How does an antibody grip a surface where charged and greasy groups sit side by side? The target is an antibiotic biosynthesis monooxygenase from an Alphaproteobacteria bacterium. Its site spans helices, a proline-containing loop and a strand, so a binder must cover nonpolar patches without stranding nearby polar groups. Structures and binding effects alike are computed here, not measured.

Target sequence: MPKIIEKGTPMSQVMIVVEFETKPEHRSQFIDLMREHAERSRRDDGCLQFDLMLPKDDDKHVFLVEKWRDQEALEAHAKGPMPGNTYKDWIVGRKVARGAPAD

Starting antibody Fv: VH: EVQLVESGGGLVQPGGSLRLSCAASGYDFTFYDIHWVRQAPGKGLEWVARVDPLDEFKSYNQKFKGRFTLSVDNSKNTAYLQMNSLRAEDTAVYYCARGFGSWWGQGTLVTVSS VL: DIQMTQSPSSLSASVGDRVTITCRSSQSVRYSNGINLLHWYQQKPGKAPKLLIYTASNLQSGVPSRFSGSGSGTDFTLTISSLQPEDFATYFCSQSYGEPMTFGQGTKVEIK

Predicted complex (target, then binder):
Amino acid sequence: MPKIIEKGTPMSQVMIVVEFETKPEHRSQFIDLMREHAERSRRDDGCLQFDLMLPKDDDKHVFLVEKWRDQEALEAHAKGPMPGNTYKDWIVGRKVARGAPAD
Amino acid sequence: EVQLVESGGGLVQPGGSLRLSCAASGYDFTFYDIHWVRQAPGKGLEWVARVDPLDEFKSYNQKFKGRFTLSVDNSKNTAYLQMNSLRAEDTAVYYCARGFGSWWGQGTLVTVSS
Amino acid sequence: DIQMTQSPSSLSASVGDRVTITCRSSQSVRYSNGINLLHWYQQKPGKAPKLLIYTASNLQSGVPSRFSGSGSGTDFTLTISSLQPEDFATYFCSQSYGEPMTFGQGTKVEIK
């Protein structure tokens, strides 16, 4: 019997948006790593969304959009396989917004 | 020119508390996690905890759950490790490290003894 | 926890020797088609560790080219191609694949 992912409520859910600015010479390496990370992360319990977004008219930035059932699910994810700080040499910087869904 | 400087170590009795500081300079403090790693005299390295200064996300080695607490002050480019209920086995040099150890501070000695 | 086991625990060598140290993890530290989250450090007595190699094979800035790393998955090697006087130290591997981050027990390289 397949396990149904418990969704939580909008009030318990955590949303994270990360904006990465990539170095030109490392953009493809970064995207490849983050694709693998996204695929792996979507299988974690409580992951509701984990999407890599490539801006249409911008070859500098990569966005990551995450949604988690609750803080506990996010914390369990963070203890598993993570790229950690290994991609930091491939980016100029990052910005993070963290919150709850408005609805 | 990256620099990490730990302070706050010293001699403390069992059951006591200490707060360690890791002052960072020479880079954007919010760009990398700060890790705390300890080394008992003559022993190997043991990971304690990490914090992401950008969003203050924290993760702890379960071995220390409830006794050690991380915080950051981004206006001072400083991470803190609050250690409570100290035991003799917590005697070690405590290092802060940037990321998975691209830079390390010099360490600060914590001695827990009667 | 991912256990990291180094071999040998110690070795004696002369200046100019080629030195090889191995690190084995109890489970893979490799992303599929990706990076091995395995790092090598040097530590001298009374000093903090210093990063030599990150992600198995990438040389940290400012580290001499006589240091190199190889391996994938669970088996990794640090090589010093021609040992210099300043290389007598203890060497550690670590994994950052999962938490807790863990370190090998160390390999002490001593002068013969």

Numbering is sequential along each chain. Antibody residues are marked HC (heavy chain) or LC (light chain), and unmarked residues belong to the target.

What does LC S32N + I35V do to the starting design? Predicted affinity decreases. LC Ser32 grazes Glu36 and Arg40, while LC Ile35 rests against Leu33 and Trp90. Valine's shorter reach could loosen that nonpolar contact, but the variant cannot be placed reliably and either mutation may be responsible.

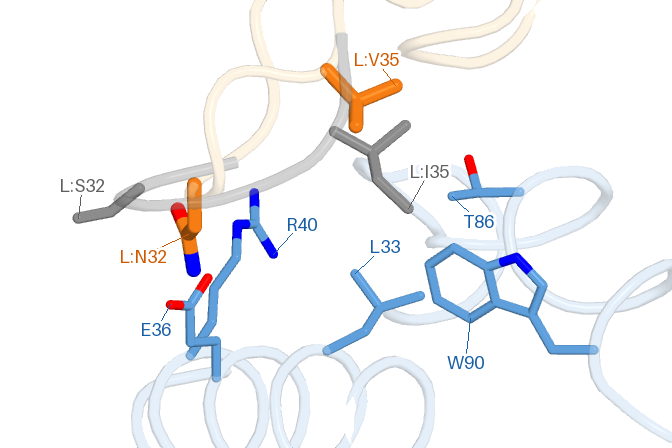
LC S32N + I35V near Leu33, Glu36, Arg40 and Trp90, with old side chains gray, new ones orange and target residues blue. Dashes in these pictures mark polar contacts in a single prediction; a bond that most other predictions lack is treated as absent in the text.

How does HC F100T + LC S32T compare? It is expected to be a stronger binder and becomes the current lead. HC Phe100 lies against Asn85, which threonine only brushes. LC Thr32 keeps the serine's faint contact with Glu36 but not with Arg40. These thinner contacts do not explain the gain, and neither mutation can claim it alone.

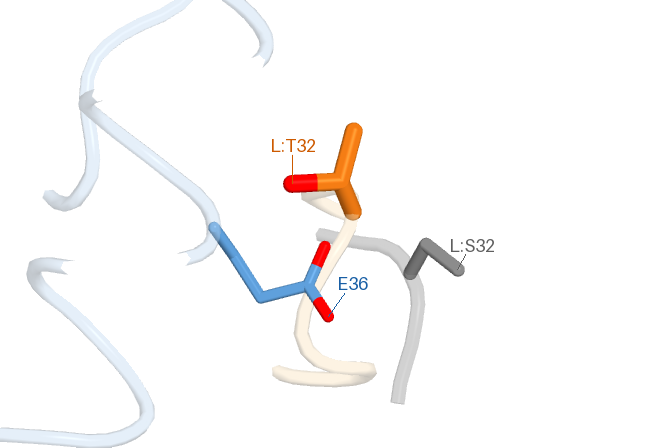
LC S32T beside Glu36.

What happens with the larger side chains of LC Y31W + L37Y? The modelled interaction gets much weaker. LC Tyr31 nestles among Leu33, His37, Arg40, Pro81, Met82 and Pro83 and hydrogen-bonds to His37, while LC Leu37 leans on Pro83. The variant has no dependable pose, though crowding around Pro83 is a plausible cause.

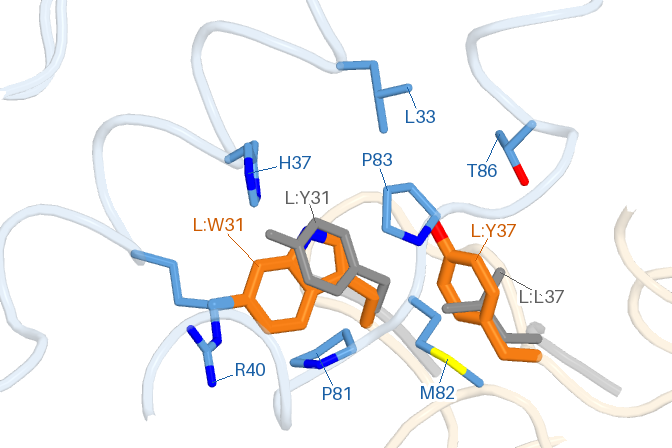
LC Y31W + L37Y with Leu33, His37, Arg40 and the Pro81 to Pro83 stretch.

What about removing just a hydroxyl, with LC Y31F? This is expected to reduce affinity. Phenylalanine still meets Arg40 and Pro81, and both it and LC Thr32 now press on Glu36. However, the His37 hydrogen bond is gone, along with packing against Leu33, Met82 and Pro83. The hydroxyl probably helps seat the whole ring.

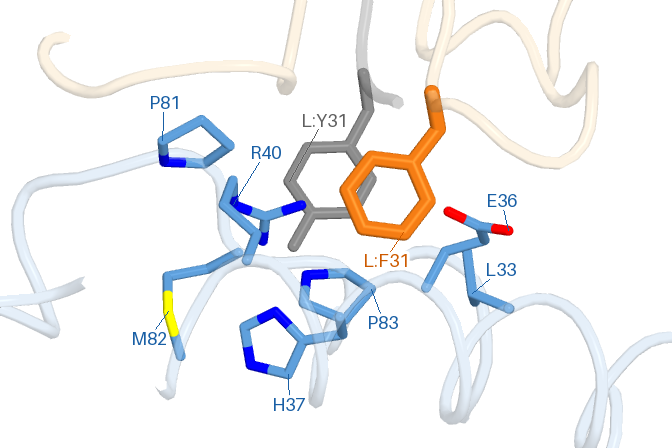
LC Y31F among Leu33, Glu36, His37, Arg40 and Pro81.

Turning to the heavy chain, how does HC D55W + F57M fare? It is far less likely to bind, by the model. HC Asp55 touches Val96 and forms a salt bridge with Arg98, and HC Phe57 covers Leu74, Glu75 and Ala78. No trustworthy pose emerges, but giving up both a charge pair and a rigid ring could account for the drop.

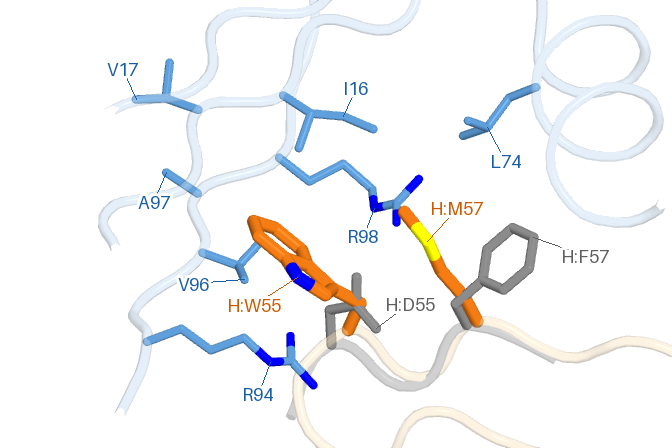
HC D55W + F57M, laid onto the earlier design's pose, near Leu74, Arg94, Val96 and Arg98.

Does HC S102D + LC Q60H make a difference? Predicted affinity increases, and both mutations join the current lead. Neither position holds a steady contact with the target before or after, so the contacts offer no explanation. An indirect effect on loop shape or overall charge is conceivable.

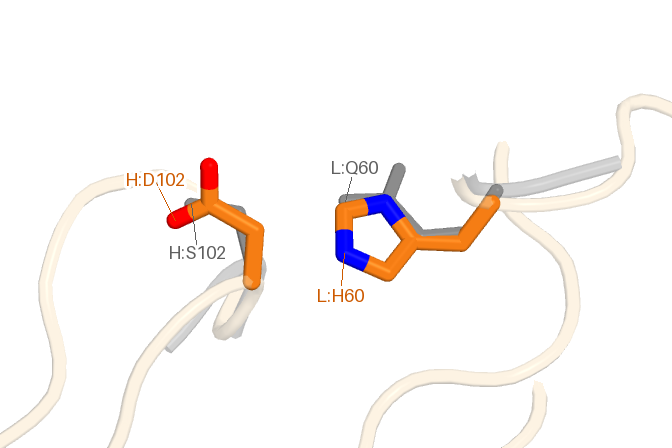
HC S102D + LC Q60H, with no target residue close enough to draw.

How does LC Y31F behave in this new background? The modelled interaction weakens sharply. In the current lead, LC Tyr31 still hydrogen-bonds to His37, whereas the phenylalanine variant finds no convincing pose. Seeing this single mutation lose in both backgrounds supports a role for the hydroxyl.

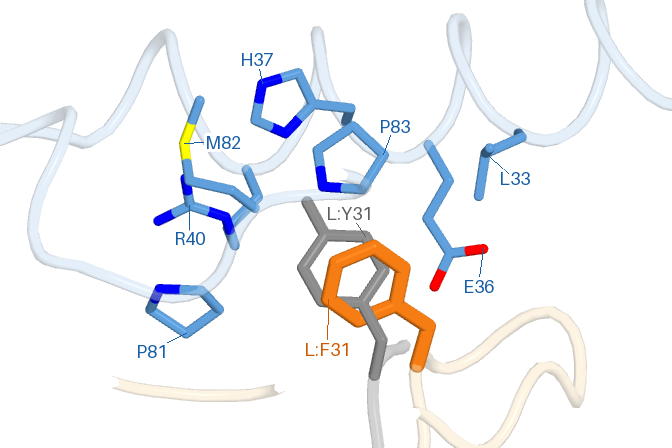
LC Y31F with Leu33, His37, Arg40 and Pro81 to Pro83.

What follows from HC R50L + LC Y54H? The design is expected to be a much weaker binder. HC Arg50 skims Ala78, a contact leucine lacks, and framework position LC 54 makes no steady contact in either form. Elsewhere, HC Asp33 gains a hydrogen bond to Asn85, but HC Phe57 leaves Glu75 and HC Tyr60 loses its backbone hydrogen bond to Lys79. One or both mutated residues may therefore support the surrounding loops.

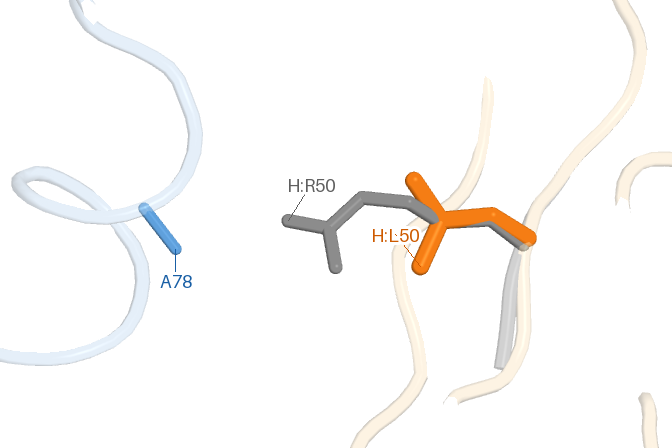
HC R50L next to Ala78.

And LC T32M + Y97T? Predicted affinity falls steeply. LC Thr32 has only a glancing contact with Glu36, but LC Tyr97 lies against Pro81 and makes a backbone-to-backbone hydrogen bond with Met82. The variant's placement is uncertain. Losing the ring may unsettle that backbone pairing, although the longer methionine could also contribute.

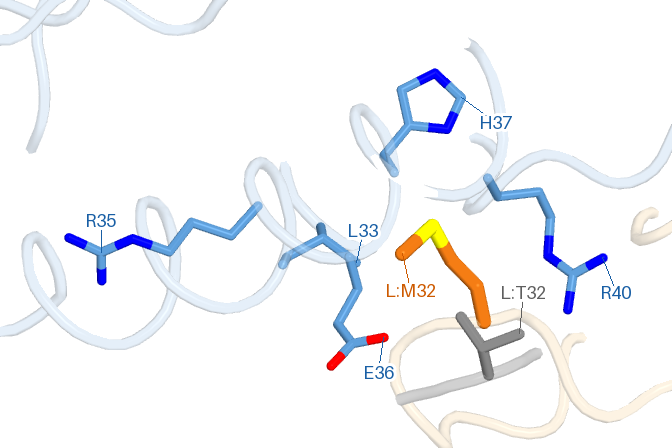
LC T32M, laid onto the earlier design's pose, near Leu33, Glu36, His37 and Arg40.

Where does HC F31V + LC S96N lead? It is expected to reduce affinity greatly. HC Phe31 spreads over Lys88, Ile91, Val92 and Gly93, and its backbone hydrogen-bonds to Lys88. Valine merely grazes this patch, without the bond. LC Asn96 adds only faint contacts with Asn85 and Thr86 to the serine's light touch on Met82, while HC Tyr60 and LC Glu99 lose contacts with Lys79. Valine seems too small, though its effect is not isolated.

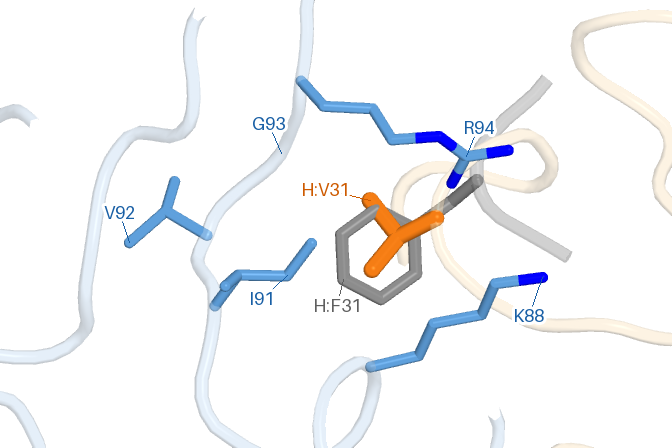
HC F31V against Lys88, Ile91, Val92, Gly93 and Arg94.

What is the effect of HC R50Y + LC Y31G? By the model, binding becomes much less likely. Glycine removes both the ring and the hydroxyl with which LC Tyr31 engages His37 and its neighbors. Tyrosine at HC 50 replaces a flexible, charged side chain near Ala78. Either could be costly, and there is no reliable pose to inspect.

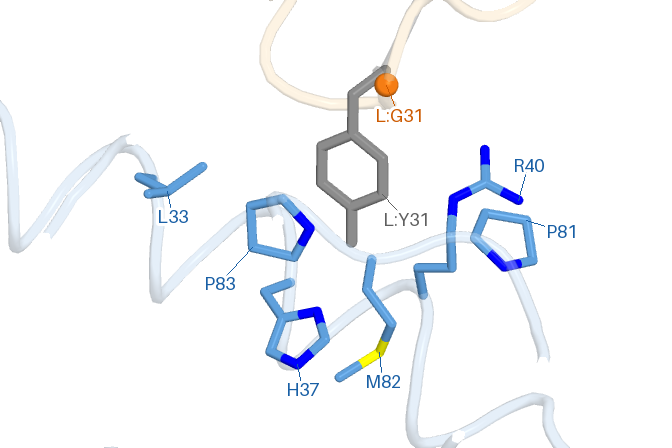
LC Y31G, laid onto the earlier design's pose, with Leu33, His37, Arg40 and Pro81 to Pro83.

How do the substitutions in HC F57W + LC L37F play out? The modelled interaction is far weaker. Both enlarge side chains that already touch the target, HC Phe57 at Leu74, Glu75 and Ala78, and LC Leu37 at Pro83. There may be little spare room, but without a credible pose this remains a guess.

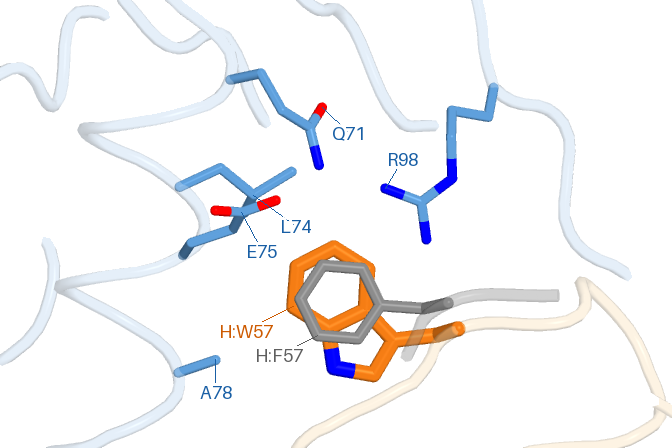
HC F57W beside Leu74, Glu75 and Ala78.

What does the model make of HC F31L + LC Y31H? It predicts a large decrease in affinity and cannot settle on a pose. Leucine stays nonpolar but lacks the flat face that HC Phe31 presents to Lys88 and the strand beyond. Histidine can hydrogen-bond, yet it is shorter than LC Tyr31 and may not reach the target's His37.

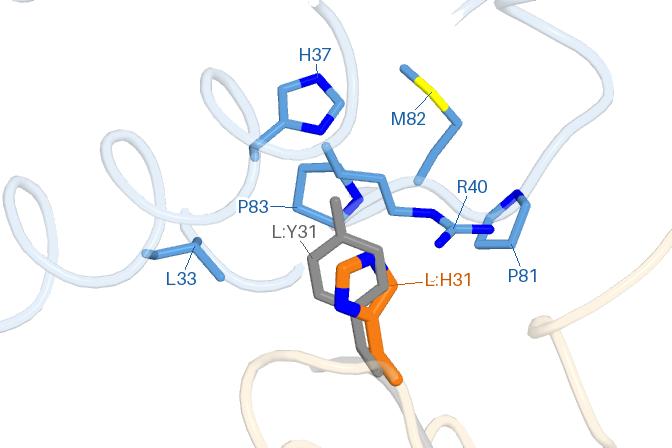
LC Y31H among Leu33, His37, Arg40 and Pro81 to Pro83.

What about HC S59Q on its own? This mutation is expected to give a much weaker binder. HC Ser59 lightly touches Lys79, whereas glutamine rests on Ala78 and hydrogen-bonds to its backbone. Meanwhile, neighboring HC Tyr60 loses its backbone bond to Lys79. That exchange hardly explains so large a drop, but it shows that a new hydrogen bond need not bring a net gain.

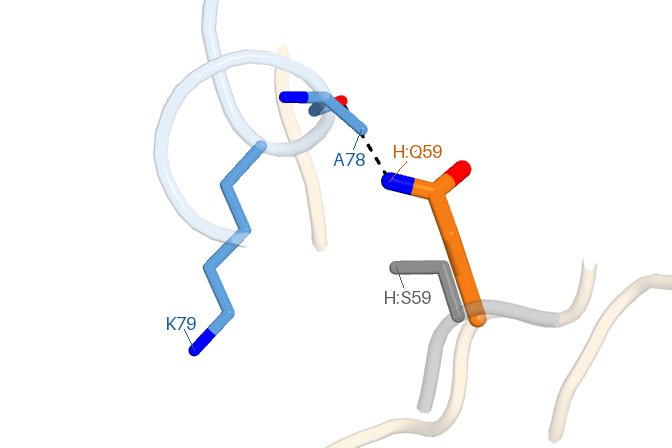
HC S59Q with Ala78 and Lys79.

How does the interface respond to HC F57Y + LC N33D? Predicted affinity decreases markedly. Tyrosine at HC 57 keeps Ala78 but lets go of Leu74 and Glu75. LC Asn33 sits against the target's Leu33, whereas aspartate makes no lasting contact. The bond from HC Tyr60 to Lys79 also disappears. Both mutations add polarity beside a leucine, which may disfavor close packing.

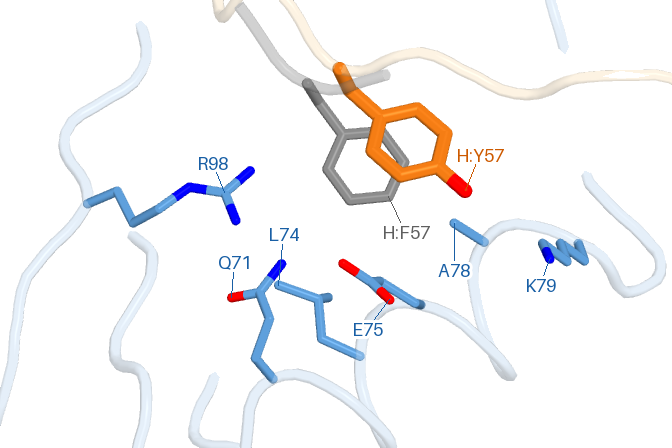
HC F57Y near Leu74, Glu75, Ala78 and Lys79.

What happens when LC G98R puts a long side chain in place of glycine? It is expected to enhance affinity and is carried forward. LC Gly98 only brushes Lys79 and Gly80. Arginine lies along Gly80 and Pro81 and hydrogen-bonds to the Gly80 backbone, which plausibly explains the gain. The bond from HC Tyr60 to Lys79 is lost here too, so it appears dispensable.

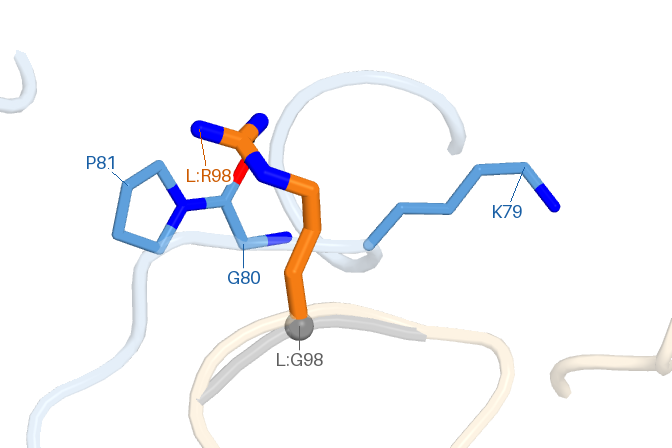
LC G98R with Lys79, Gly80 and Pro81.

The best design overall thus carries HC F100T + S102D and LC S32T + Q60H + G98R. It is expected to be a far stronger binder than the start, and its interface is modelled with confidence.

Final design: VH: EVQLVESGGGLVQPGGSLRLSCAASGYDFTFYDIHWVRQAPGKGLEWVARVDPLDEFKSYNQKFKGRFTLSVDNSKNTAYLQMNSLRAEDTAVYYCARGTGDWWGQGTLVTVSS VL: DIQMTQSPSSLSASVGDRVTITCRSSQSVRYTNGINLLHWYQQKPGKAPKLLIYTASNLHSGVPSRFSGSGSGTDFTLTISSLQPEDFATYFCSQSYREPMTFGQGTKVEIK

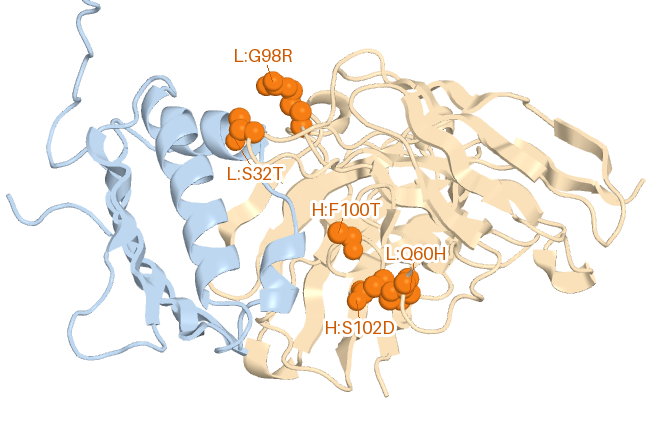
The whole final complex, with the target pale blue, the binder pale orange and side chains that differ from the start as orange spheres.

So what does this target want? The predictions favor tyrosine at LC 31, with its ring against Leu33 and Pro81 to Pro83 and its hydroxyl available to His37 and Arg40. Along the loop from Lys79 to Met82, they favor arginine at LC 98, flanked by the backbone hydrogen bonds of LC Tyr97 and LC Glu99. These choices at LC 31 and LC 98 have the clearest support, because single mutations test them.

On the heavy chain, the predictions favor phenylalanine at HC 31 for the patch from Lys88 to Gly93, and at HC 57 for Leu74, Glu75 and Ala78, although both were only changed in pairs. HC Asp52 and HC Asp55 supply negative charges for Arg94 and Arg98, with nonpolar HC Leu54 against the strand between them. HC Arg50, which ends up bonded to the Ala78 backbone, also looks worth keeping.

The predictions argue against removing the LC Tyr31 hydroxyl or lengthening HC Ser59 to glutamine. More tentatively, they discourage resizing the contacting aromatic rings, enlarging LC Leu37, or adding polarity beside the target's leucines.